The target was an M10 family metallopeptidase C-terminal domain-containing protein from Neisseriaceae, possibly represented by a single domain.

Target sequence: MSGEEGNDFLYGMGGNDTLSGGNGNDHLNGGDGDDYLAGGLGSDTIITGAGRDTVAFTAADIREGSIDRLLDFNPETDKLDLSGMRSLLTGSNANLSWSKMFVDKDPEVILQKDHPYLIFDTEQQTLAYRAAGSSSSTVFAKSDSDDPSKWLDASNIIG

Starting nanobody (VHH) sequence: QVQLQESGGGLVQPGGSLRLSCAASGSDSSLDNAGWYRQVPGKERELVATIFSDDDTEFADSARGRFTISRGNAKNTVYLQMNNLKPEDTAVYYCWSLNKAERGVFTWGQGTQVTVSS

Backbone model:
Amino acid sequence: MSGEEGNDFLYGMGGNDTLSGGNGNDHLNGGDGDDYLAGGLGSDTIITGAGRDTVAFTAADIREGSIDRLLDFNPETDKLDLSGMRSLLTGSNANLSWSKMFVDKDPEVILQKDHPYLIFDTEQQTLAYRAAGSSSSTVFAKSDSDDPSKWLDASNIIG
Amino acid sequence: QVQLQESGGGLVQPGGSLRLSCAASGSDSSLDNAGWYRQVPGKERELVATIFSDDDTEFADSARGRFTISRGNAKNTVYLQMNNLKPEDTAVYYCWSLNKAERGVFTWGQGTQVTVSS
């Protein structure tokens, strides 16, 4: 299913679906089954639903700086697919896996300047990308979890 | 399991207003994330408005500036205030909800008809 342009409402119902919001601020709901959900550009609302679902992001999402809200992401069953962000990794970093760049936001942790990171902020319930050499990060996902410290860990990340 | 009942639809002239209500009932009747979509028969569903669990809101372009979404006093009700209605707003309006404690349980109602006729 594809919304293309505009602010779309996409619902997969049952079965294993692939939903793409495209441009605009979209609402994607996988429903039952194992679904693949790509919000696309814009600030999207994503409901994974029941089953083992995958939410995908690309380098374009990082460049745009918009934030998708993941309303029910389940760390026991669901995955973030960041393979579409690999063009952000260059030079000696080109072969790093995204899961190895995952760190909790912690002022006592010293981050390497020329190493990229995915920064997990439990207070804000956000995931951000910090490029190698950058002093700032770009938030691209926000959770609506009852347990903000447990909605995501490195094992949920592919790519 | 939450059950949703919409009300407040009807026939209205262009430029008029309607207030739609969505009332939750059942074992957990609080509305954490909720919103409205609409559907004209034979067309795809269109998002109208969302109110998130942190009370932030989002609107479709067609609704922005004319519609507002709010909660009732008893956290089990959500309202869609629709002002300056146009014939293109004619549709069946459905409320939806997703509660934080019931991960993956998306619920919607049976809909209420809004008709804007000249």

Residues are numbered sequentially along each chain, not by an antibody scheme. All structures and binding effects described here were computed rather than measured.

The target site combined strand residues, including Phe9, His27, Asn29, Ile47 and Arg69, with loops bearing Leu71 and the acidic Asp72, Asp144 and Asp146. In the starting binder, CDR2 placed Phe52, Asp54 and Asp56 around target Arg69, while CDR3 stretched from target His27 to the acidic loops. Each variant was built on the template, meaning the best design up to that point.

## Variant 1

Ser53Asp in CDR2 and Phe106Ser in CDR3 were together predicted to diminish binding. Ser53 had hydrogen-bonded to target Asp144, and Phe106 had rested against target Asn29 and Ile47. The variant could not be placed reliably, so repulsion between aspartates and loss of aromatic packing were only possible explanations.

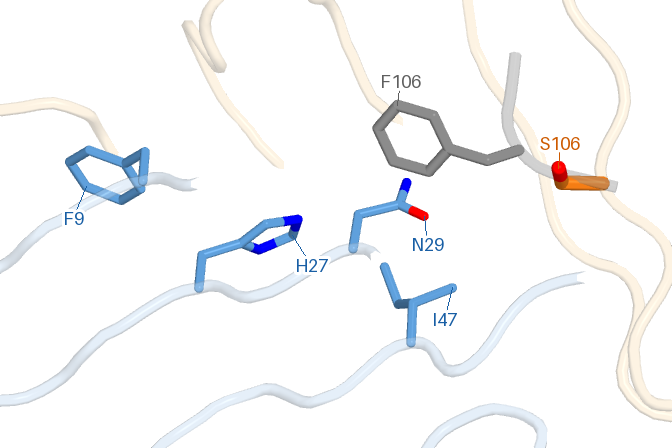
Phe106Ser near target Phe9, His27, Asn29 and Ile47, with the old side chain gray, the new one orange and target residues blue. The close-ups each come from a single predicted structure, whose polar contacts are dashed; the description keeps to bonds found in a majority of the models.

## Variant 2

With Asn33Arg in CDR1 and Lys100Leu, Arg103Leu and Gly104Thr in CDR3, predicted affinity decreased sharply. Asn33 and Lys100 had made polar bonds to target Asp144, Arg103 to target Asn74 and Ser145, and the Gly104 backbone to target Asp72. No dependable structure emerged, but leucines could not have reproduced those side-chain bonds.

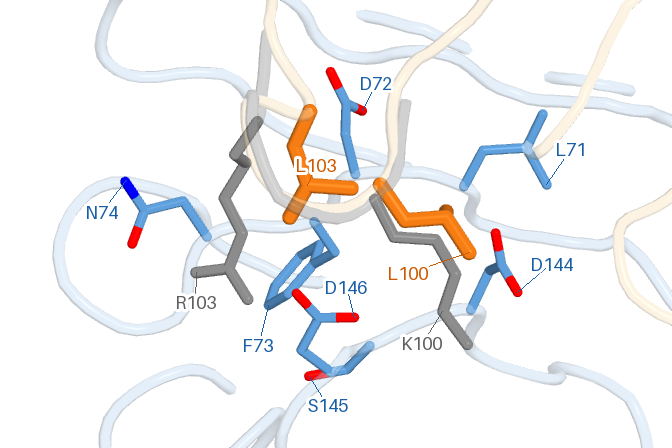
Arg103Leu and Lys100Leu laid onto the template's pose, near target Asp72, Asn74, Asp144 and Asp146.

## Variant 3

The CDR2 pair Phe52Leu and Ser53Asp came out far behind in the prediction. Phe52 had covered target Thr45, Arg69 and Leu71. Although the new binding mode was uncertain, leucine may have filled this space poorly, while Asp53 again risked repelling target Asp144.

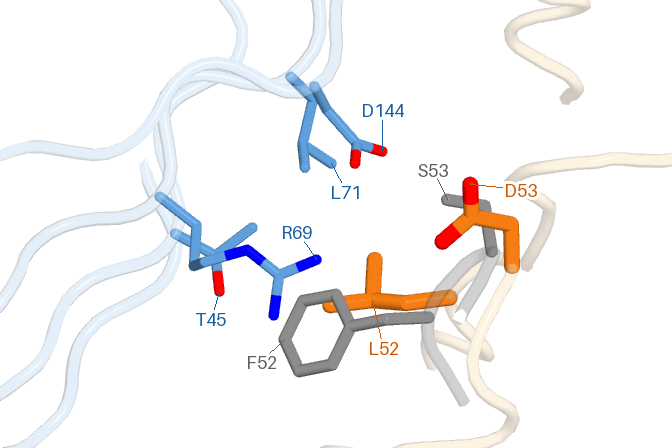
Phe52Leu and Ser53Asp with target Thr45, Arg69, Leu71 and Asp144.

## Variant 4

Glu58Leu in CDR2 and Leu98Phe in CDR3 were expected to enhance affinity, and both entered the template. Glu58 had only grazed target Ser43 and Thr45, whereas Leu58 settled against target Asn25 and Ser43. Phe98 kept the same target partners, Ile47, Leu71 and Asp72, and its larger ring may have covered this partly hydrophobic patch more fully. The binder also gained backbone hydrogen bonds to target Asn7 and Asn25, although Lys100 lost its salt bridge to target Asp144. Neither replacement was tested alone.

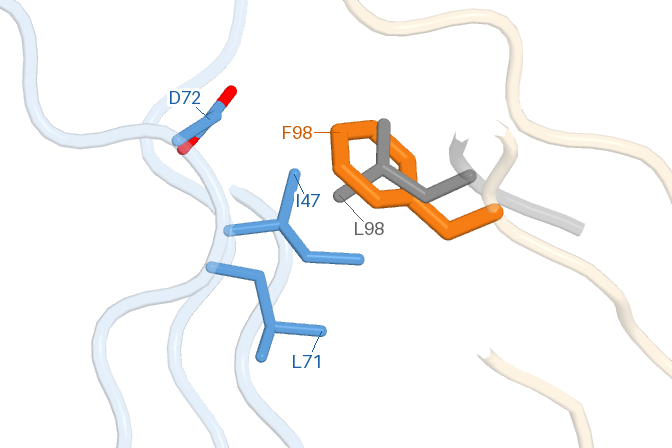
Leu98Phe beside target Ile47, Leu71 and Asp72.

## Variant 5

Leu58Met and Phe98Tyr were predicted to be deleterious. Both retained the earlier contacts, with Met58 also reaching target Asp44 and Tyr98 hydrogen-bonding to target Asp72. The contacts therefore did not explain the result, although burying a hydroxyl or ordering a flexible methionine can carry a cost.

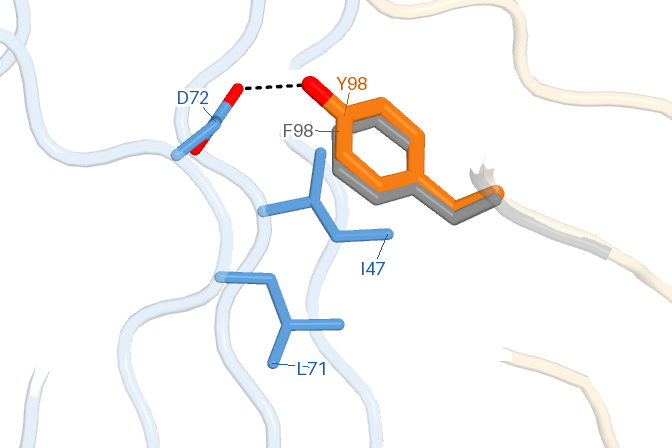
Phe98Tyr beside target Ile47, Leu71 and Asp72.

## Variant 6

Phe52Ile with Ser53Ala was expected to reduce affinity greatly, and the complex could not be modelled with confidence. Ser53 made only marginal contact with target Asp144 in this template, while Phe52 lay against target Thr45, Arg69 and Leu71. As in variant 3, this suggested, without isolating the effect, that an aliphatic side chain substituted poorly for the ring.

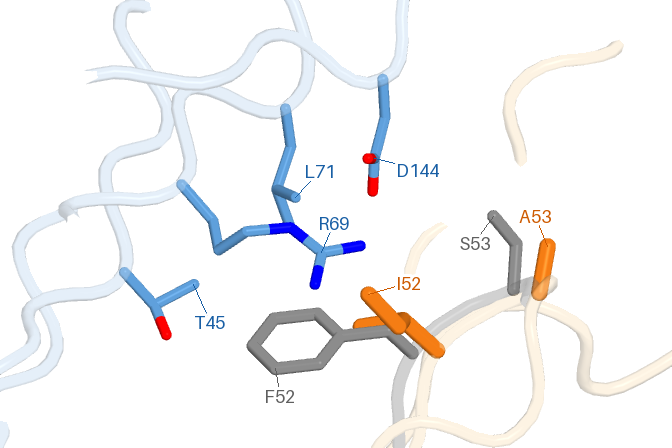
Phe52Ile and Ser53Ala laid onto the template's pose, with target Thr45, Arg69, Leu71 and Asp144.

## Variant 7

Asn33His and Phe106Glu came out ahead in the prediction and were carried forward. His33 preserved the contact with target Leu71 and added a hydrogen bond to target Asp144. Phe106 had been lying against target Phe9 and Ile47; Glu106 still touched Ile47 and hydrogen-bonded to target His27 and Asn29. Binder framework residue Tyr37 also switched from target Phe9 to a hydrogen bond with His27. Better pairing of polar groups plausibly outweighed the lost aromatic packing and a lost backbone bond to target Asn7.

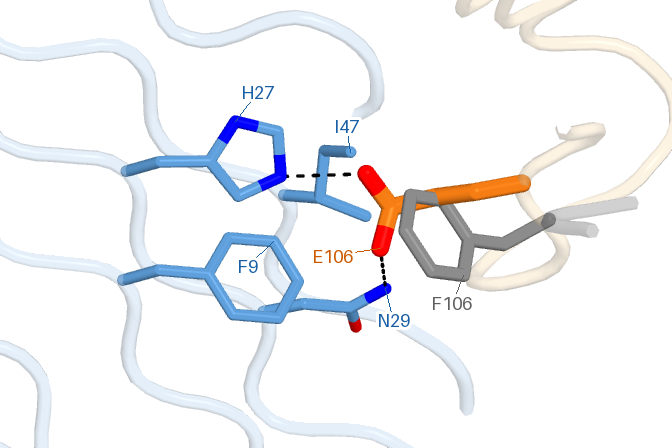
Phe106Glu among target Phe9, His27, Asn29 and Ile47.

## Variant 8

After Asp56Glu and Arg103Ile, predicted affinity decreased. Glu56 maintained the salt bridge to target Arg69. Arg103 had touched target Asn74 and hydrogen-bonded to the Asp72 backbone, whereas Ile103 lay against target Gly49 and Ala50. Nonpolar contact may have been inadequate compensation for that bond.

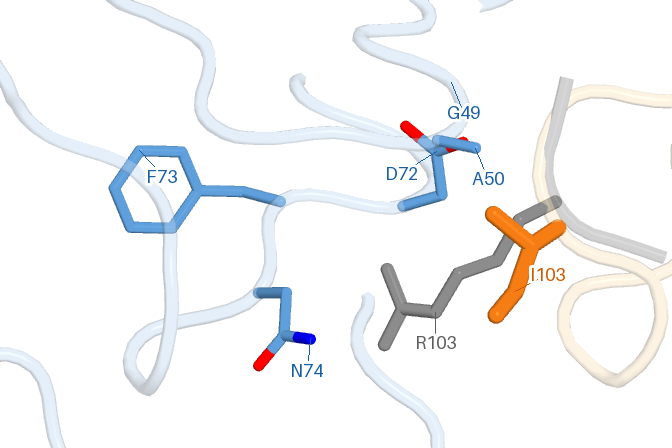
Arg103Ile near target Gly49, Ala50, Asp72 and Asn74.

## Variant 9

Ser30Arg in CDR1 and Ser53Arg were predicted to be neutral, leaving the template unchanged. Position 30 had no persistent target contact before or after. Arg53 exchanged serine's hydrogen bond to target Asp144 for salt bridges to Asp144 and Asp146. The charges were complementary, but exposed salt bridges often repay little more than the cost of displacing water.

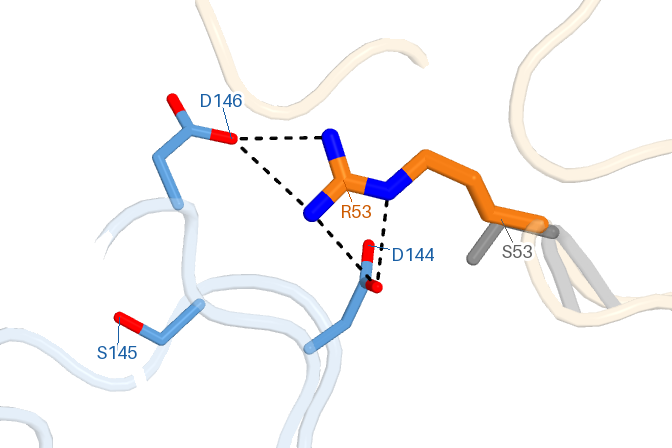
Ser53Arg with target Asp144, Ser145 and Asp146.

## Variant 10

Leu58Asn and Lys100Pro left predicted affinity about the same and were not adopted. Asn58 replaced leucine's packing with hydrogen bonds to target Asn25 and the Ser43 backbone. Pro100 gave up lysine's salt bridges to target Asp144 and Asp146, both present in this template, and binder His33 and Ser53 lost their bonds to Asp144. New contacts from Arg103 to target Gly49 and Asp72 may have helped offset these losses.

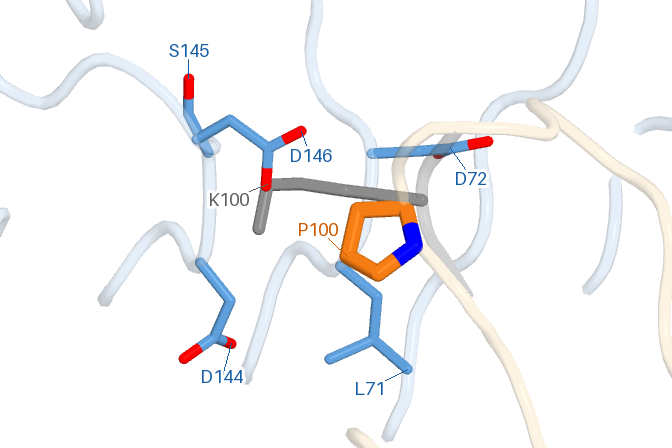
Lys100Pro near target Leu71, Asp72, Asp144 and Asp146.

## Variant 11

Asp56Trp, Phe98Glu, Lys100Thr and Gly104Ser were predicted to diminish binding severely. The set removed side chains that had formed salt bridges with target Arg69, Asp144 and Asp146, and altered a glycine whose backbone bonded to target Asn29 and Asp72. It also put an acid where Phe98 had met target Ile47, Leu71 and Asp72, a likely mismatch. No trustworthy geometry was available to distinguish these causes.

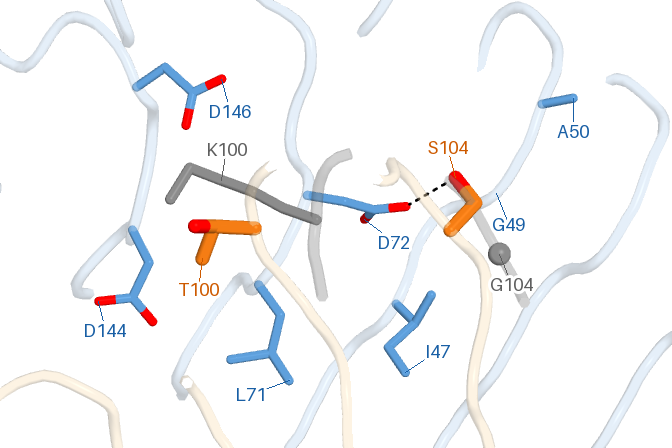
Gly104Ser and Lys100Thr with target Ile47, Leu71, Asp72, Asp144 and Asp146.

## Variant 12

Asp54Tyr in CDR2 and Trp96Phe in CDR3 fell far behind in the prediction. Asp54 had formed salt bridges with target Arg69 and Lys142, but Tyr54 found no stable partner. Trp96 had spanned target His27 and Leu71, while the smaller Phe96 touched His27 and Phe9, and binder Tyr37 lost its hold on His27. Both lost charge pairing and altered packing could have contributed.

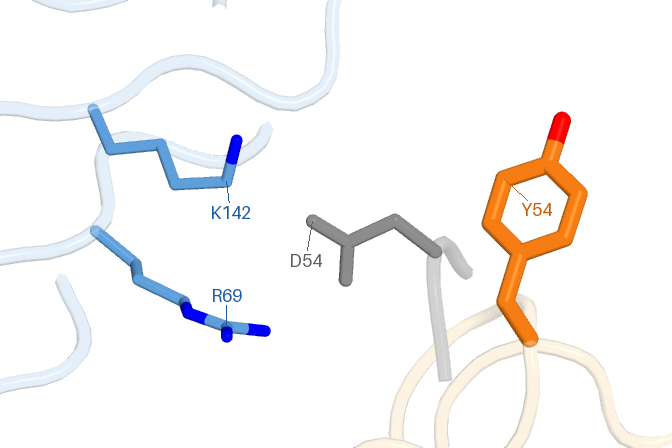
Asp54Tyr with target Arg69 and Lys142.

## Variant 13

Phe98Ile and Arg103Asn were expected to reduce affinity substantially. The binder's placement was unresolved. Isoleucine probably covered less of target Ile47 and Leu71 than the ring had, and asparagine may have been too short to reach the target Asp72 backbone as arginine did.

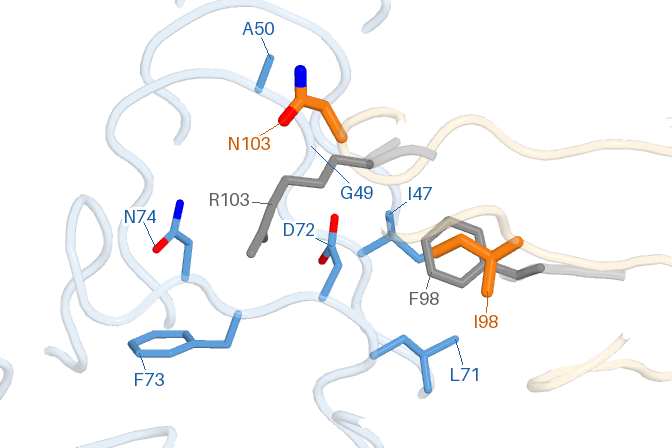
Arg103Asn and Phe98Ile near target Ile47, Leu71, Asp72 and Asn74.

## Variant 14

The combination of Asp54Ser and Leu58Asn was predicted to be deleterious. Ser54 lost the salt bridges to target Arg69 and Lys142, Asn58 merely brushed target Asn25 and Ser43, and the Gly104 backbone lost its bond to target Asp72. Because Asn58 had been tolerated in variant 10, removal of the acid was the likelier cause.

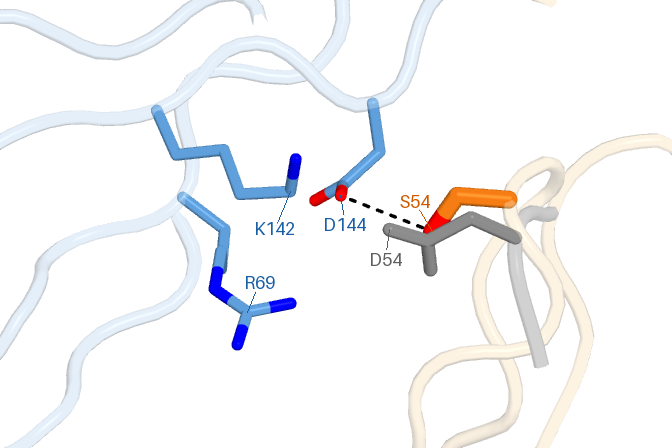
Asp54Ser near target Arg69, Lys142 and Asp144.

## Variant 15

Ser53Arg, with Lys100Pro, Ala101Lys and Glu102Tyr in CDR3, was predicted to boost binding, and all four joined the template. Where Ser53 had hydrogen-bonded to target Asp144, Arg53 bonded to that residue's backbone and formed a salt bridge with target Asp146. Pro100 traded lysine's salt bridges for contact with target Leu71. Lys101 scarcely reached target Asp146, and position 102 remained without a lasting contact.

Binder Arg103 now hydrogen-bonded to target Thr48 and the Gly49 and Asp72 backbones, and paired with target Asp78. Against this, His33 lost its hydrogen bond, and Asp54 lost target Lys142 and lay near the like-charged Asp144. Arg53 and Pro100 had each appeared in neutral variants, so the gain may have reflected their combination or a more positive CDR3 near an acidic surface.

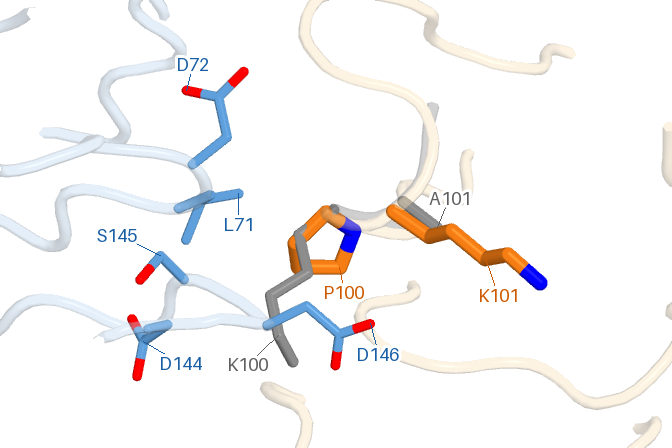
Lys100Pro and Ala101Lys with target Leu71, Asp72, Asp144 and Asp146.

## Variant 16

With Phe59Ile in CDR2, plus Trp96Phe, Phe98Arg and Arg103Ile, predicted affinity decreased steeply. Phe59 had hardly touched target Asn25, but Trp96 and Phe98 had both contacted target Leu71. No reliable complex was obtained; a charge on the hydrophobic patch and loss of the Arg103 polar network were plausible liabilities.

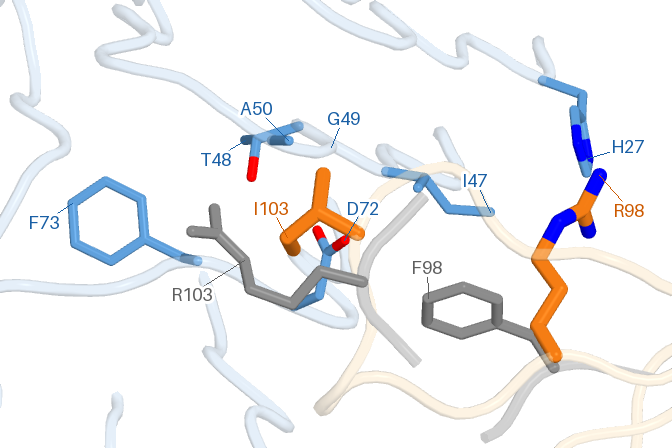
Arg103Ile and Phe98Arg laid onto the template's pose, near target Ile47, Thr48, Gly49 and Asp72.

## Variant 17

Phe52Leu, Asp54Ile, Arg103Phe and Gly104His were predicted to be strongly deleterious. They removed the ring and one acid facing target Arg69, along with the arginine paired with target Asp78. Histidine may also have crowded the site where the Gly104 backbone met target Asn29 and Asp72, although the modelled arrangement was too uncertain to tell.

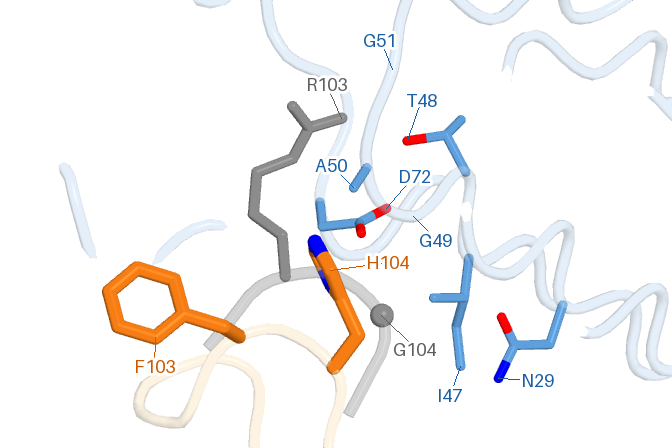
Arg103Phe and Gly104His near target Asn29, Thr48, Gly49 and Asp72.

## Final design and target preferences

Variant 15 was the best design overall, carrying Asn33His, Ser53Arg, Glu58Leu, Leu98Phe, Lys100Pro, Ala101Lys, Glu102Tyr and Phe106Glu. It came out far ahead of the starting nanobody in the prediction, with moderate confidence in its modelled interface.

Final sequence: QVQLQESGGGLVQPGGSLRLSCAASGSDSSLDHAGWYRQVPGKERELVATIFRDDDTLFADSARGRFTISRGNAKNTVYLQMNNLKPEDTAVYYCWSFNPKYRGVETWGQGTQVTVSS

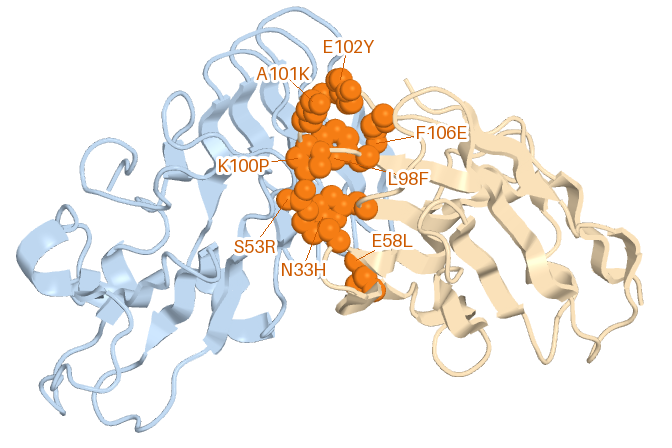
The final complex, with the target pale blue, the binder pale orange and side chains that differ from the start as orange spheres.

The predictions favored an aromatic core of binder Phe52, Trp96 and Phe98 around target Leu71, bordered by polar groups matched to the local surface. These were aspartates at 54 and 56 facing target Arg69, Glu106 and Tyr37 at target His27, and His33 and Arg53 beside the target's Asp144–Asp146 loop. Arginine at 103 and glycine at 104 supplied hydrogen bonds around target Asp72, while leucine suited binder position 58 and proline was accommodated at 100.

Because replacements always came in groups, these individual preferences remained inferences. On that basis, the predictions favored avoiding smaller or charged residues in the aromatic core, an acid at binder position 53, removal of the acid at 54, added bulk at 104, and short or nonpolar substitutes for Arg103.